The target is prefoldin subunit 4 from Phlebobranchia.

Target sequence: MATKIDNDIHVTLEDQKKINLFARKNGRLNELRADVEEAKKRLQNIEDASDDLELLDDEETIGYKIGEVFIDHSLTHTQELLEQDKKNVEEEITGLKESIADVESLLKNLKVQLYAKFGDNINLEE

Starting minibinder: MANDIYKYIWFMMKFGQKLSENEDEGSEEFKELYEEAKELAEEAGISPETFIEFLKSVIEDFSKDD

Computed backbone of the complex, before any changes:
């Protein structure tokens, strides 16, 4: 009579490959989230610099001096550069968030598969 | 025994990533990670031969060119 051992859970090579994929994509997700947070800090710095520049622009009539046309042109050029940098960073954040969504979808699918085999007691939360 | 499988899976979730972050075969860090993975595999009922197969898959999936 065959012994009933189907209550024993075993890790197979296929299971190990799912674990590898989950770990690799989870690491990628952490990198993407860190990249978003770094980009958000850069965006805040750009916005702060832009705000500071607007304060200088408002006070120019009080401190008006030599080269009014030159000074105004330099401030305008700097504002244009900051706006372009802002747009570039915003596009970077959008792209990163799209990548995050793709990776989160894959990880959710892998979680379902791993929970289905190993039960809800495995801790995949990190 | 179920707890041991959970510990193995959780550790292996971290193991491949740690190897990938350090492409250097730094013998001390690799040896420590290997020994812990091996111990957890034994506790989870994974034979030494099967563990070597699993380890090869981790290395291949994280660091080798296909």
């Amino acid at each position: 009579m065959a012994t009933k051992i189907d209550n024993d859970i075993h890790v197979t090579l296929e299971d190990q490959k799912k674990i590898n994929l989950f770990a690799r994509k989870n690491g990628r997700l952490n990198e993407l989230r860190a990249d978003v947070e770094e980009a958000k800090k850069r965006l805040q710095n750009i916005e702060d610099a832009s705000d500071d520049l607007e304060l200088l622009d408002d006070e120019e009539t009080i401190g008006y001096k030599i080269g009014e046309v030159f000074i105004d042109h330099s401030l305008t050029h700097t504002q244009e550069l900051l706006e372009q940098d802002k747009k570039n960073v915003e596009e970077e954040i959008t792209g990163l968030k799209e990548s995050i969504a793709d990776v989160e979808s894959l990880l959710k699918n892998l979680k379902v598969q791993l929970y289905a085999k190993f039960g809800d007691n495995i801790n995949l939360e990190e | 025994m179920a707890n041991d499988i959970y510990k193995y899976i959780w550790f292996m979730m971290k193991f491949g990533q740690k190897l990938s972050e350090n492409e250097d075969e730094g013998s001390e860090e690799f040896k420590e990670l290997y020994e812990e993975a091996k111990e957890l595999a034994e506790e989870a009922g994974i034979s030494p031969e099967t563990f070597i197969e699993f380890l090869k898959s981790v290395i291949e999936d994280f660091s080798k060119d296909d």

All structures and outcomes here come from computation, not from experimental measurement.

The first design applies Met13Ile + Glu53Leu to the starting binder, our initial baseline, and predicted affinity is essentially unchanged. Met13, in helix 1, reaches the target's Ile19, Phe22, Ala23 and Leu124, whereas the shorter isoleucine keeps only Phe22. In helix 3, Leu53 just grazes the target's Leu13, which glutamate rested against. The binder's Gln17 picks up the target's Asn26, perhaps offsetting these losses. The baseline stays.

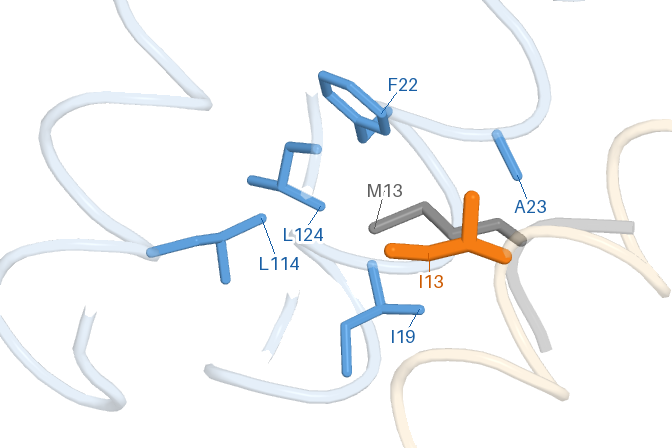
Met13Ile near the target's Ile19, Phe22, Ala23 and Leu124, with the old side chain gray, the new one orange and target residues blue. These views use one predicted model apiece and draw its polar contacts as dashes; the text goes by what most predictions agree on, which may be fewer bonds.

With Met12Glu + Ile46Lys + Asp61Glu + Phe62Ile, predicted binding is far weaker. The complex cannot be modelled reliably, so only the old contacts offer clues. Asp61 hydrogen-bonds to the target's Asn20, and Phe62 covers its Asn20, Ala23 and Arg24. Disturbing this helix 3 pair may be costly, as may putting a charge at binder position 12, close to the target's hydrophobic Ile19.

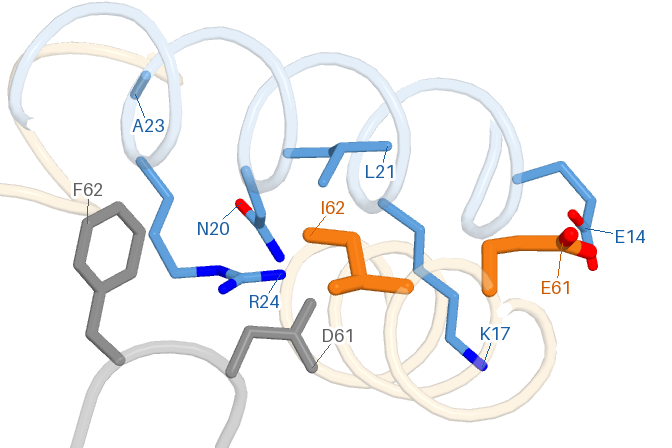
Phe62Ile and Asp61Glu, overlaid on the earlier pose, near the target's Asn20, Ala23 and Arg24.

Tyr6Asn + Gln17Phe + Phe54Tyr + Phe62Met scores far below the baseline, with no dependable binding mode. Tyr6, in helix 1, hydrogen-bonds to the backbone of the target's Phe118 and lies against its Asn121 and Ile122. Losing that ring along with Phe62 could strip packing from both binding helices, although no substitution can be blamed individually.

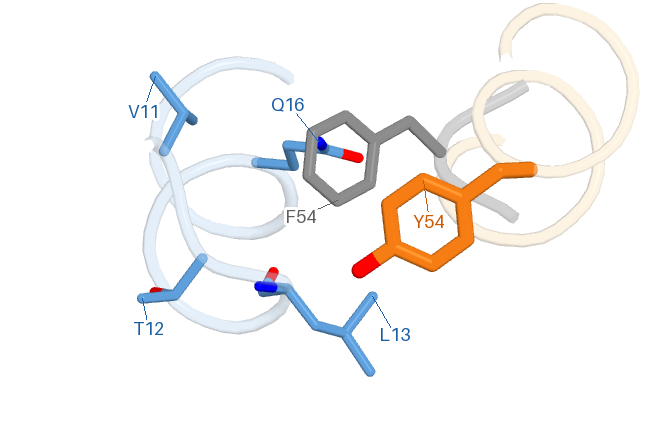
Phe54Tyr beside the target's Val11, Thr12, Leu13 and Gln16.

Next is Phe54Asn + Ser57Tyr + Val58His + Phe62Thr, and the modelled interface deteriorates so badly that the binder's position becomes uncertain. All four sit on the binding face of helix 3. Phe54 spans the target's Val11, Thr12, Leu13 and Gln16, while Ser57, Val58 and Phe62 gather around its Asn20. Small polar side chains are probably poor stand-ins for the two aromatic rings.

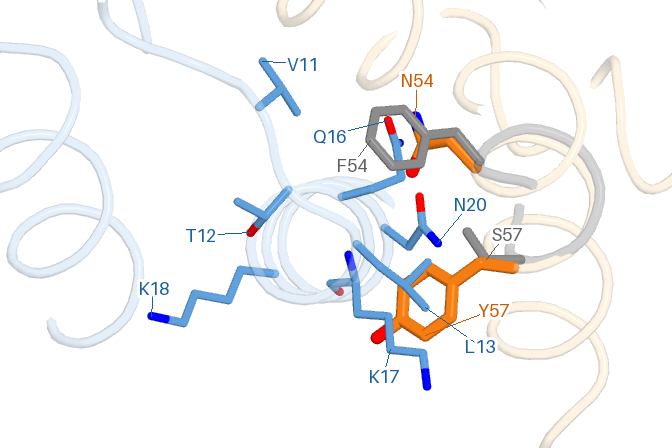
Phe54Asn and Ser57Tyr, placed on the earlier pose, with the target's Val11, Leu13, Gln16 and Asn20.

Predicted affinity falls steeply with Met12His + Ser57Tyr, and no trustworthy pose emerges. Met12 only brushes the target's Gln16 and Ile19, but Ser57 hydrogen-bonds to the target's Asn20, including through the backbone. A tyrosine may be too bulky for such a close approach, though the histidine could also contribute.

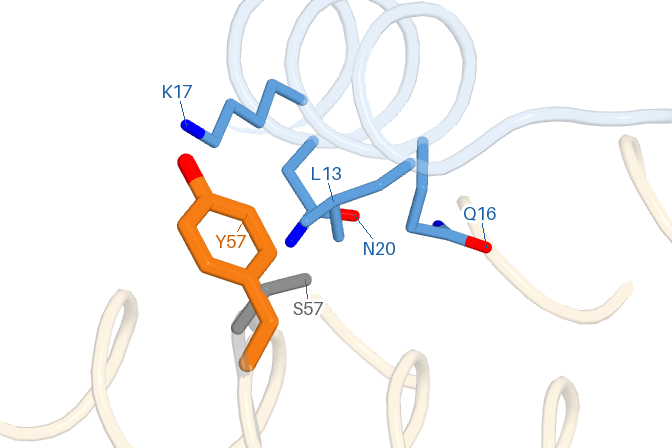
Ser57Tyr among the target's Leu13, Gln16, Lys17 and Asn20.

Met1His + Ser57Ile is predicted to weaken binding. Binder position 1 has no stable contact either way, which points toward position 57. Isoleucine leans on the target's Leu13 and Lys17 but gives up the hydrogen bonds to Asn20, and the binder's Val58 shifts from Asn20 to Gln16. The binder's Gln17 gains a hydrogen bond to the backbone of the target's Ala23, apparently not enough to compensate. As with tyrosine, the inference is that this site prefers something small and polar.

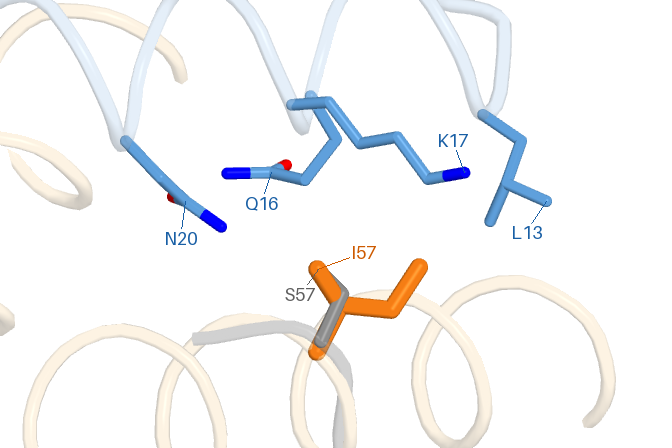
Ser57Ile with the target's Leu13, Gln16, Lys17 and Asn20.

With Gly16Tyr + Asp65His, predicted affinity rises. Neither original residue engages the target consistently. Now Tyr16 extends from helix 1 across the target's Asn20, Ala23 and Arg24, and His65, at the end of helix 3, also meets Arg24. The binder's Asp61 trades its hydrogen bond to Asn20 for a salt bridge with that arginine, while its Phe62 lets go of Asn20 and Ala23. The ring plausibly fills space that glycine left empty, and arginine is well suited to aromatic and acidic neighbors. The two substitutions share the credit, and this design becomes the baseline.

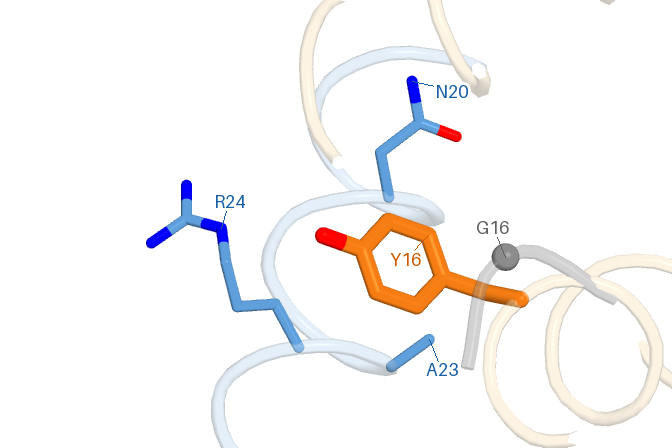
Gly16Tyr with the target's Asn20, Ala23 and Arg24.

Tyr8Glu + Met12Ile + Gln17Asp + Glu53Val makes predicted binding much weaker, leaving the docking unresolved. The most conspicuous loss is Tyr8 in helix 1, which both packs against the target's Val11 and hydrogen-bonds to its Gln16. Glutamate is unlikely to do both jobs. The three β-branched or short acidic replacements elsewhere may also destabilize the binder's helices.

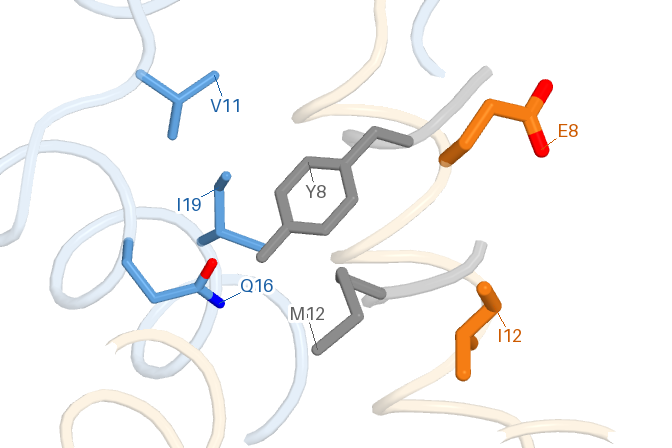
Tyr8Glu and Met12Ile, superimposed on the earlier pose, near the target's Val11, Gln16 and Ile19.

Glu39Ala + Phe54Tyr scores about level with the baseline. Position 39, in helix 2, has no lasting contact with the target. Tyr54 preserves the packing on the target's Val11, Thr12, Leu13 and Gln16, and adds hydrogen bonds to the backbone of Val11 and Leu13. These bring no clear benefit, possibly because they only repay the cost of taking the hydroxyl out of water. The baseline keeps phenylalanine.

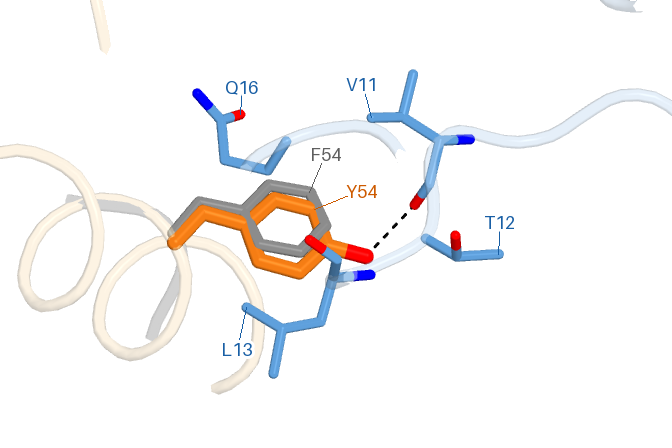
Phe54Tyr against the target's Val11, Thr12, Leu13 and Gln16.

For Tyr6Ala + Trp10Gln + Met13Ile + Ser20Gln, all in helix 1, the modelled interface improves. Trp10 hardly reaches the target's Asn123, whereas Gln10 lies against Ile122 and Asn123 and hydrogen-bonds to the Asn123 backbone. That suits a loop, where backbone groups are often free to pair. Ala6 retains contact with the target's Asn121 and Ile122, suggesting the ring is dispensable here. Ile13 keeps the target's Phe22 but loses Leu124, and Gln20 skims its Ala23, Arg24 and Gly27. Gln10 is an appealing explanation but is not tested alone, and all four substitutions enter the baseline.

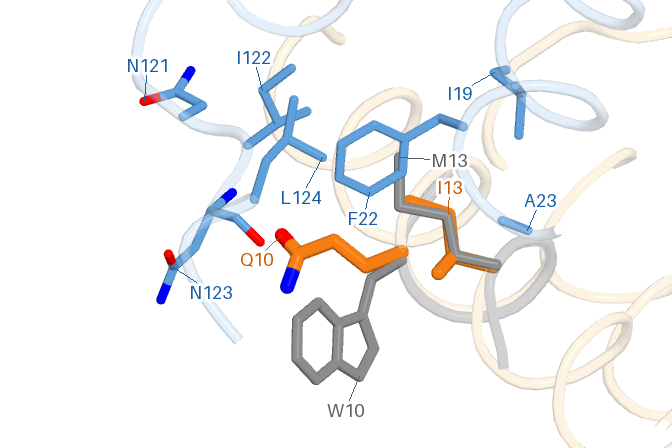
Met13Ile and Trp10Gln with the target's Phe22, Ile122, Asn123 and Leu124.

Phe30Met + Glu53Lys + Phe54Tyr + His65Asn leaves predicted affinity about where it was. Tyr54 again adds backbone hydrogen bonds to the target's Val11 and Leu13. Meanwhile Lys53 loosens the contact with Leu13, and Asn65 stays against the target's Arg24 without the hydrogen bond that histidine makes in this baseline. Position 30, in helix 2, stays out of the interface. Small gains and losses may cancel, and nothing is carried forward.

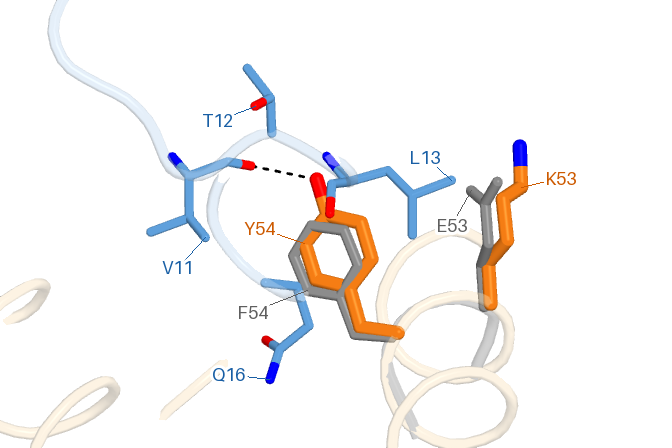
Phe54Tyr and Glu53Lys beside the target's Val11, Thr12, Leu13 and Gln16.

Ile9Val + Gln10Leu + Gln20Ser + Phe54Thr is predicted to weaken binding greatly. Val9 still meets the target's Ile19, Phe118 and Ile122, but Leu10 loses the hydrogen bond to the Asn123 backbone. Thr54 holds only the target's Gln16, abandoning Val11, Thr12 and Leu13. The binder's Glu53 also leaves Leu13, and its Tyr16 moves from the target's Ala23 and Arg24 toward Gln16 and Ile19. Losing the ring at 54 and the amide at 10 probably both matter.

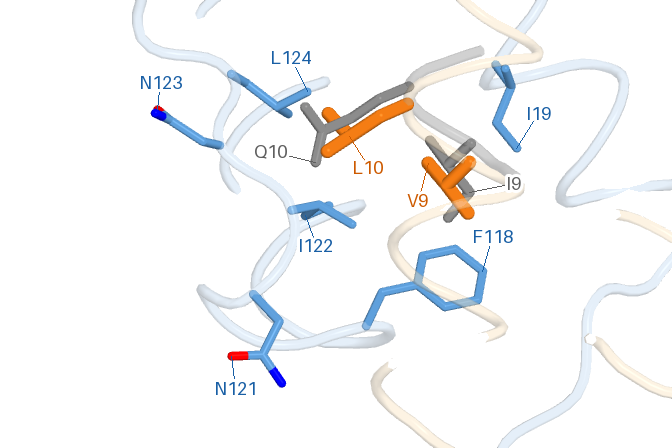
Ile9Val and Gln10Leu near the target's Ile19, Phe118, Ile122 and Asn123.

Predicted affinity drops sharply for Tyr16Met + Phe54Trp + Val58Tyr + Asp61Asn. Met16 no longer reaches the target's Arg24, and neutral Asn61 cannot form the salt bridge to it. Trp54 touches the same target residues as phenylalanine, and Tyr58 adds packing on Asn20 and Arg24, yet the unchanged Ser57 loses its hydrogen bonds to Asn20. The larger rings may push helix 3 out of place, so extra bulk seems to come at the expense of specific polar pairing.

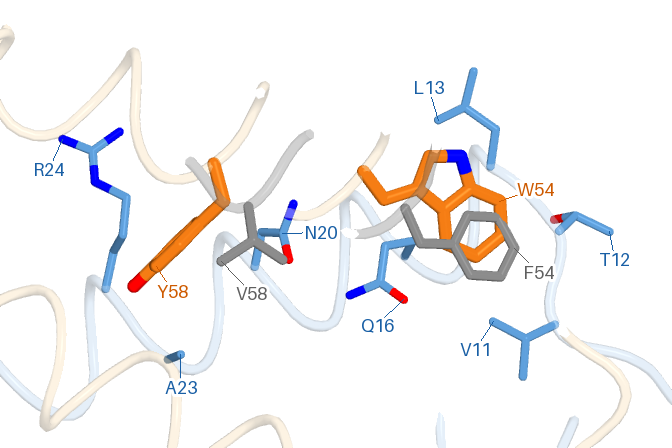
Phe54Trp and Val58Tyr with the target's Val11, Leu13, Gln16, Asn20 and Arg24.

Ile5Val + Ile9Val + Gln10Val + Asp61Leu scores well below the baseline, a large drop with no credible placement of the binder. Ile5 contacts the target's Ile9 and Phe118, and the binder's own Ile9 shares that Phe118, so shortening both could loosen the hydrophobic cluster. The other two substitutions remove the side chains that pair with the target's Asn123 backbone and Arg24.

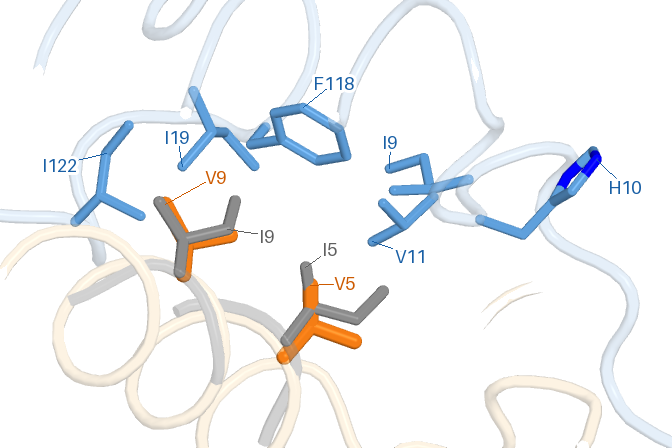
Ile9Val and Ile5Val, mapped onto the earlier pose, with the target's Ile9, Ile19, Phe118 and Ile122.

With Asn3Glu + Ile5Asn + Gln10Met + Ile46Gly, the modelled interface deteriorates severely and the pose is unreliable. Asn5 brings a polar group to the target's Ile9 and Phe118, and Met10 lacks glutamine's hydrogen-bonding amide. Ile46, in a binder loop, rests on the target's Val11 in this baseline, and glycine has no side chain to offer there. Any of these could contribute.

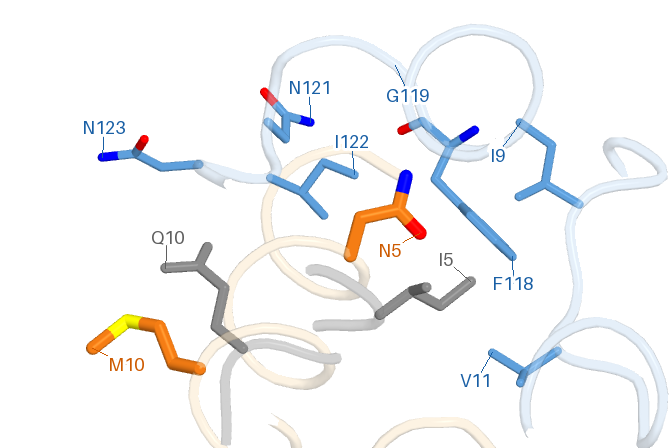
Ile5Asn and Gln10Met, set on the earlier pose, near the target's Ile9, Phe118, Ile122 and Asn123.

Asp4Ala + Ile5Pro makes no real difference to predicted binding. Position 4 has no persistent contact, and Pro5 still packs against the target's Ile9 and Phe118. Proline is often tolerated in a helix's first turn, and its ring is nonpolar, which may explain why it fits. Neighboring contacts shuffle, with the binder's Ile13 gaining the target's Ile19 and its Ala6 losing Ile122. The baseline is retained.

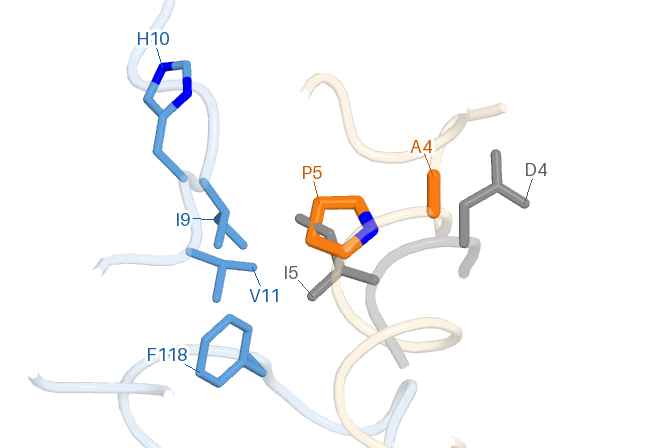
Ile5Pro and Asp4Ala near the target's Ile9, Val11 and Phe118.

Under Ile9Arg + Gln10Tyr + Glu53Arg + Asp61Met, predicted binding is much weaker and no convincing complex is found. Arg9 would put a charge among the target's Ile19, Phe118 and Ile122, where isoleucine fits naturally. The design also gives up Gln10's bond to the target's Asn123 backbone and Asp61's salt bridge to its Arg24, so there are several plausible causes.

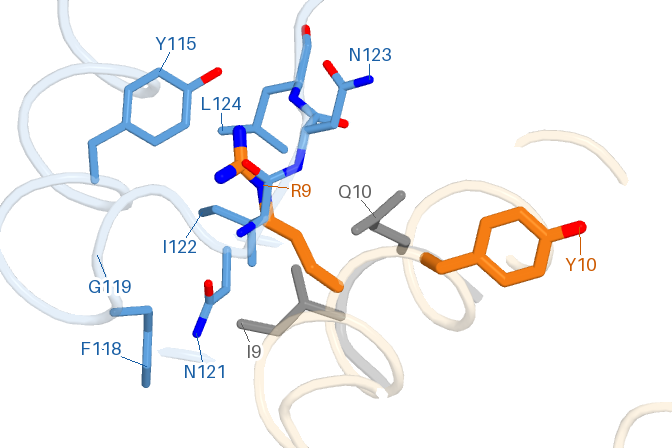
Ile9Arg and Gln10Tyr, overlaid on the earlier pose, with the target's Phe118, Ile122 and Asn123.

The best design overall carries Tyr6Ala + Trp10Gln + Met13Ile + Gly16Tyr + Ser20Gln + Asp65His. It scores far above the starting binder, and its interface is predicted with confidence.

Final sequence: MANDIAKYIQFMIKFYQKLQENEDEGSEEFKELYEEAKELAEEAGISPETFIEFLKSVIEDFSKHD

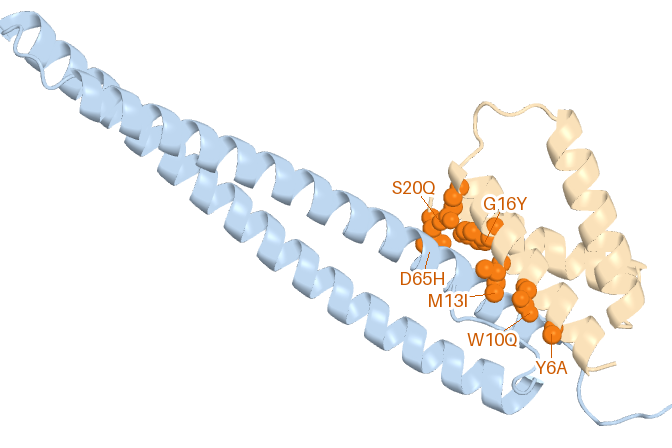
The final complex, with the target pale blue, the binder pale orange and side chains that differ from the start as orange spheres.

For this target, the predictions favor nonpolar packing supported by a few well-placed polar groups, although most of the evidence comes from combined substitutions. On helix 1, that means nonpolar side chains at 5 and 9 against the target's Phe118, Tyr8 for its Val11 and Gln16, glutamine at 10 for its Asn123 backbone, and tyrosine at 16 across its Asn20, Ala23 and Arg24. Alanine appears sufficient at 6, as does isoleucine at 13 against the target's Phe22.

On helix 3, they favor phenylalanine or tyrosine at 54 over the target's Val11 to Leu13, a small hydrogen-bonding serine at 57 for its Asn20, and aspartate at 61 for its Arg24, with histidine or asparagine alongside at 65. Position 53 seems fairly tolerant. The predictions argue against polar or charged residues at binder positions 5 and 9, losing the ring at 8 or 54, crowding 57 and 58, and replacing Gln10 or Asp61 with hydrophobic side chains.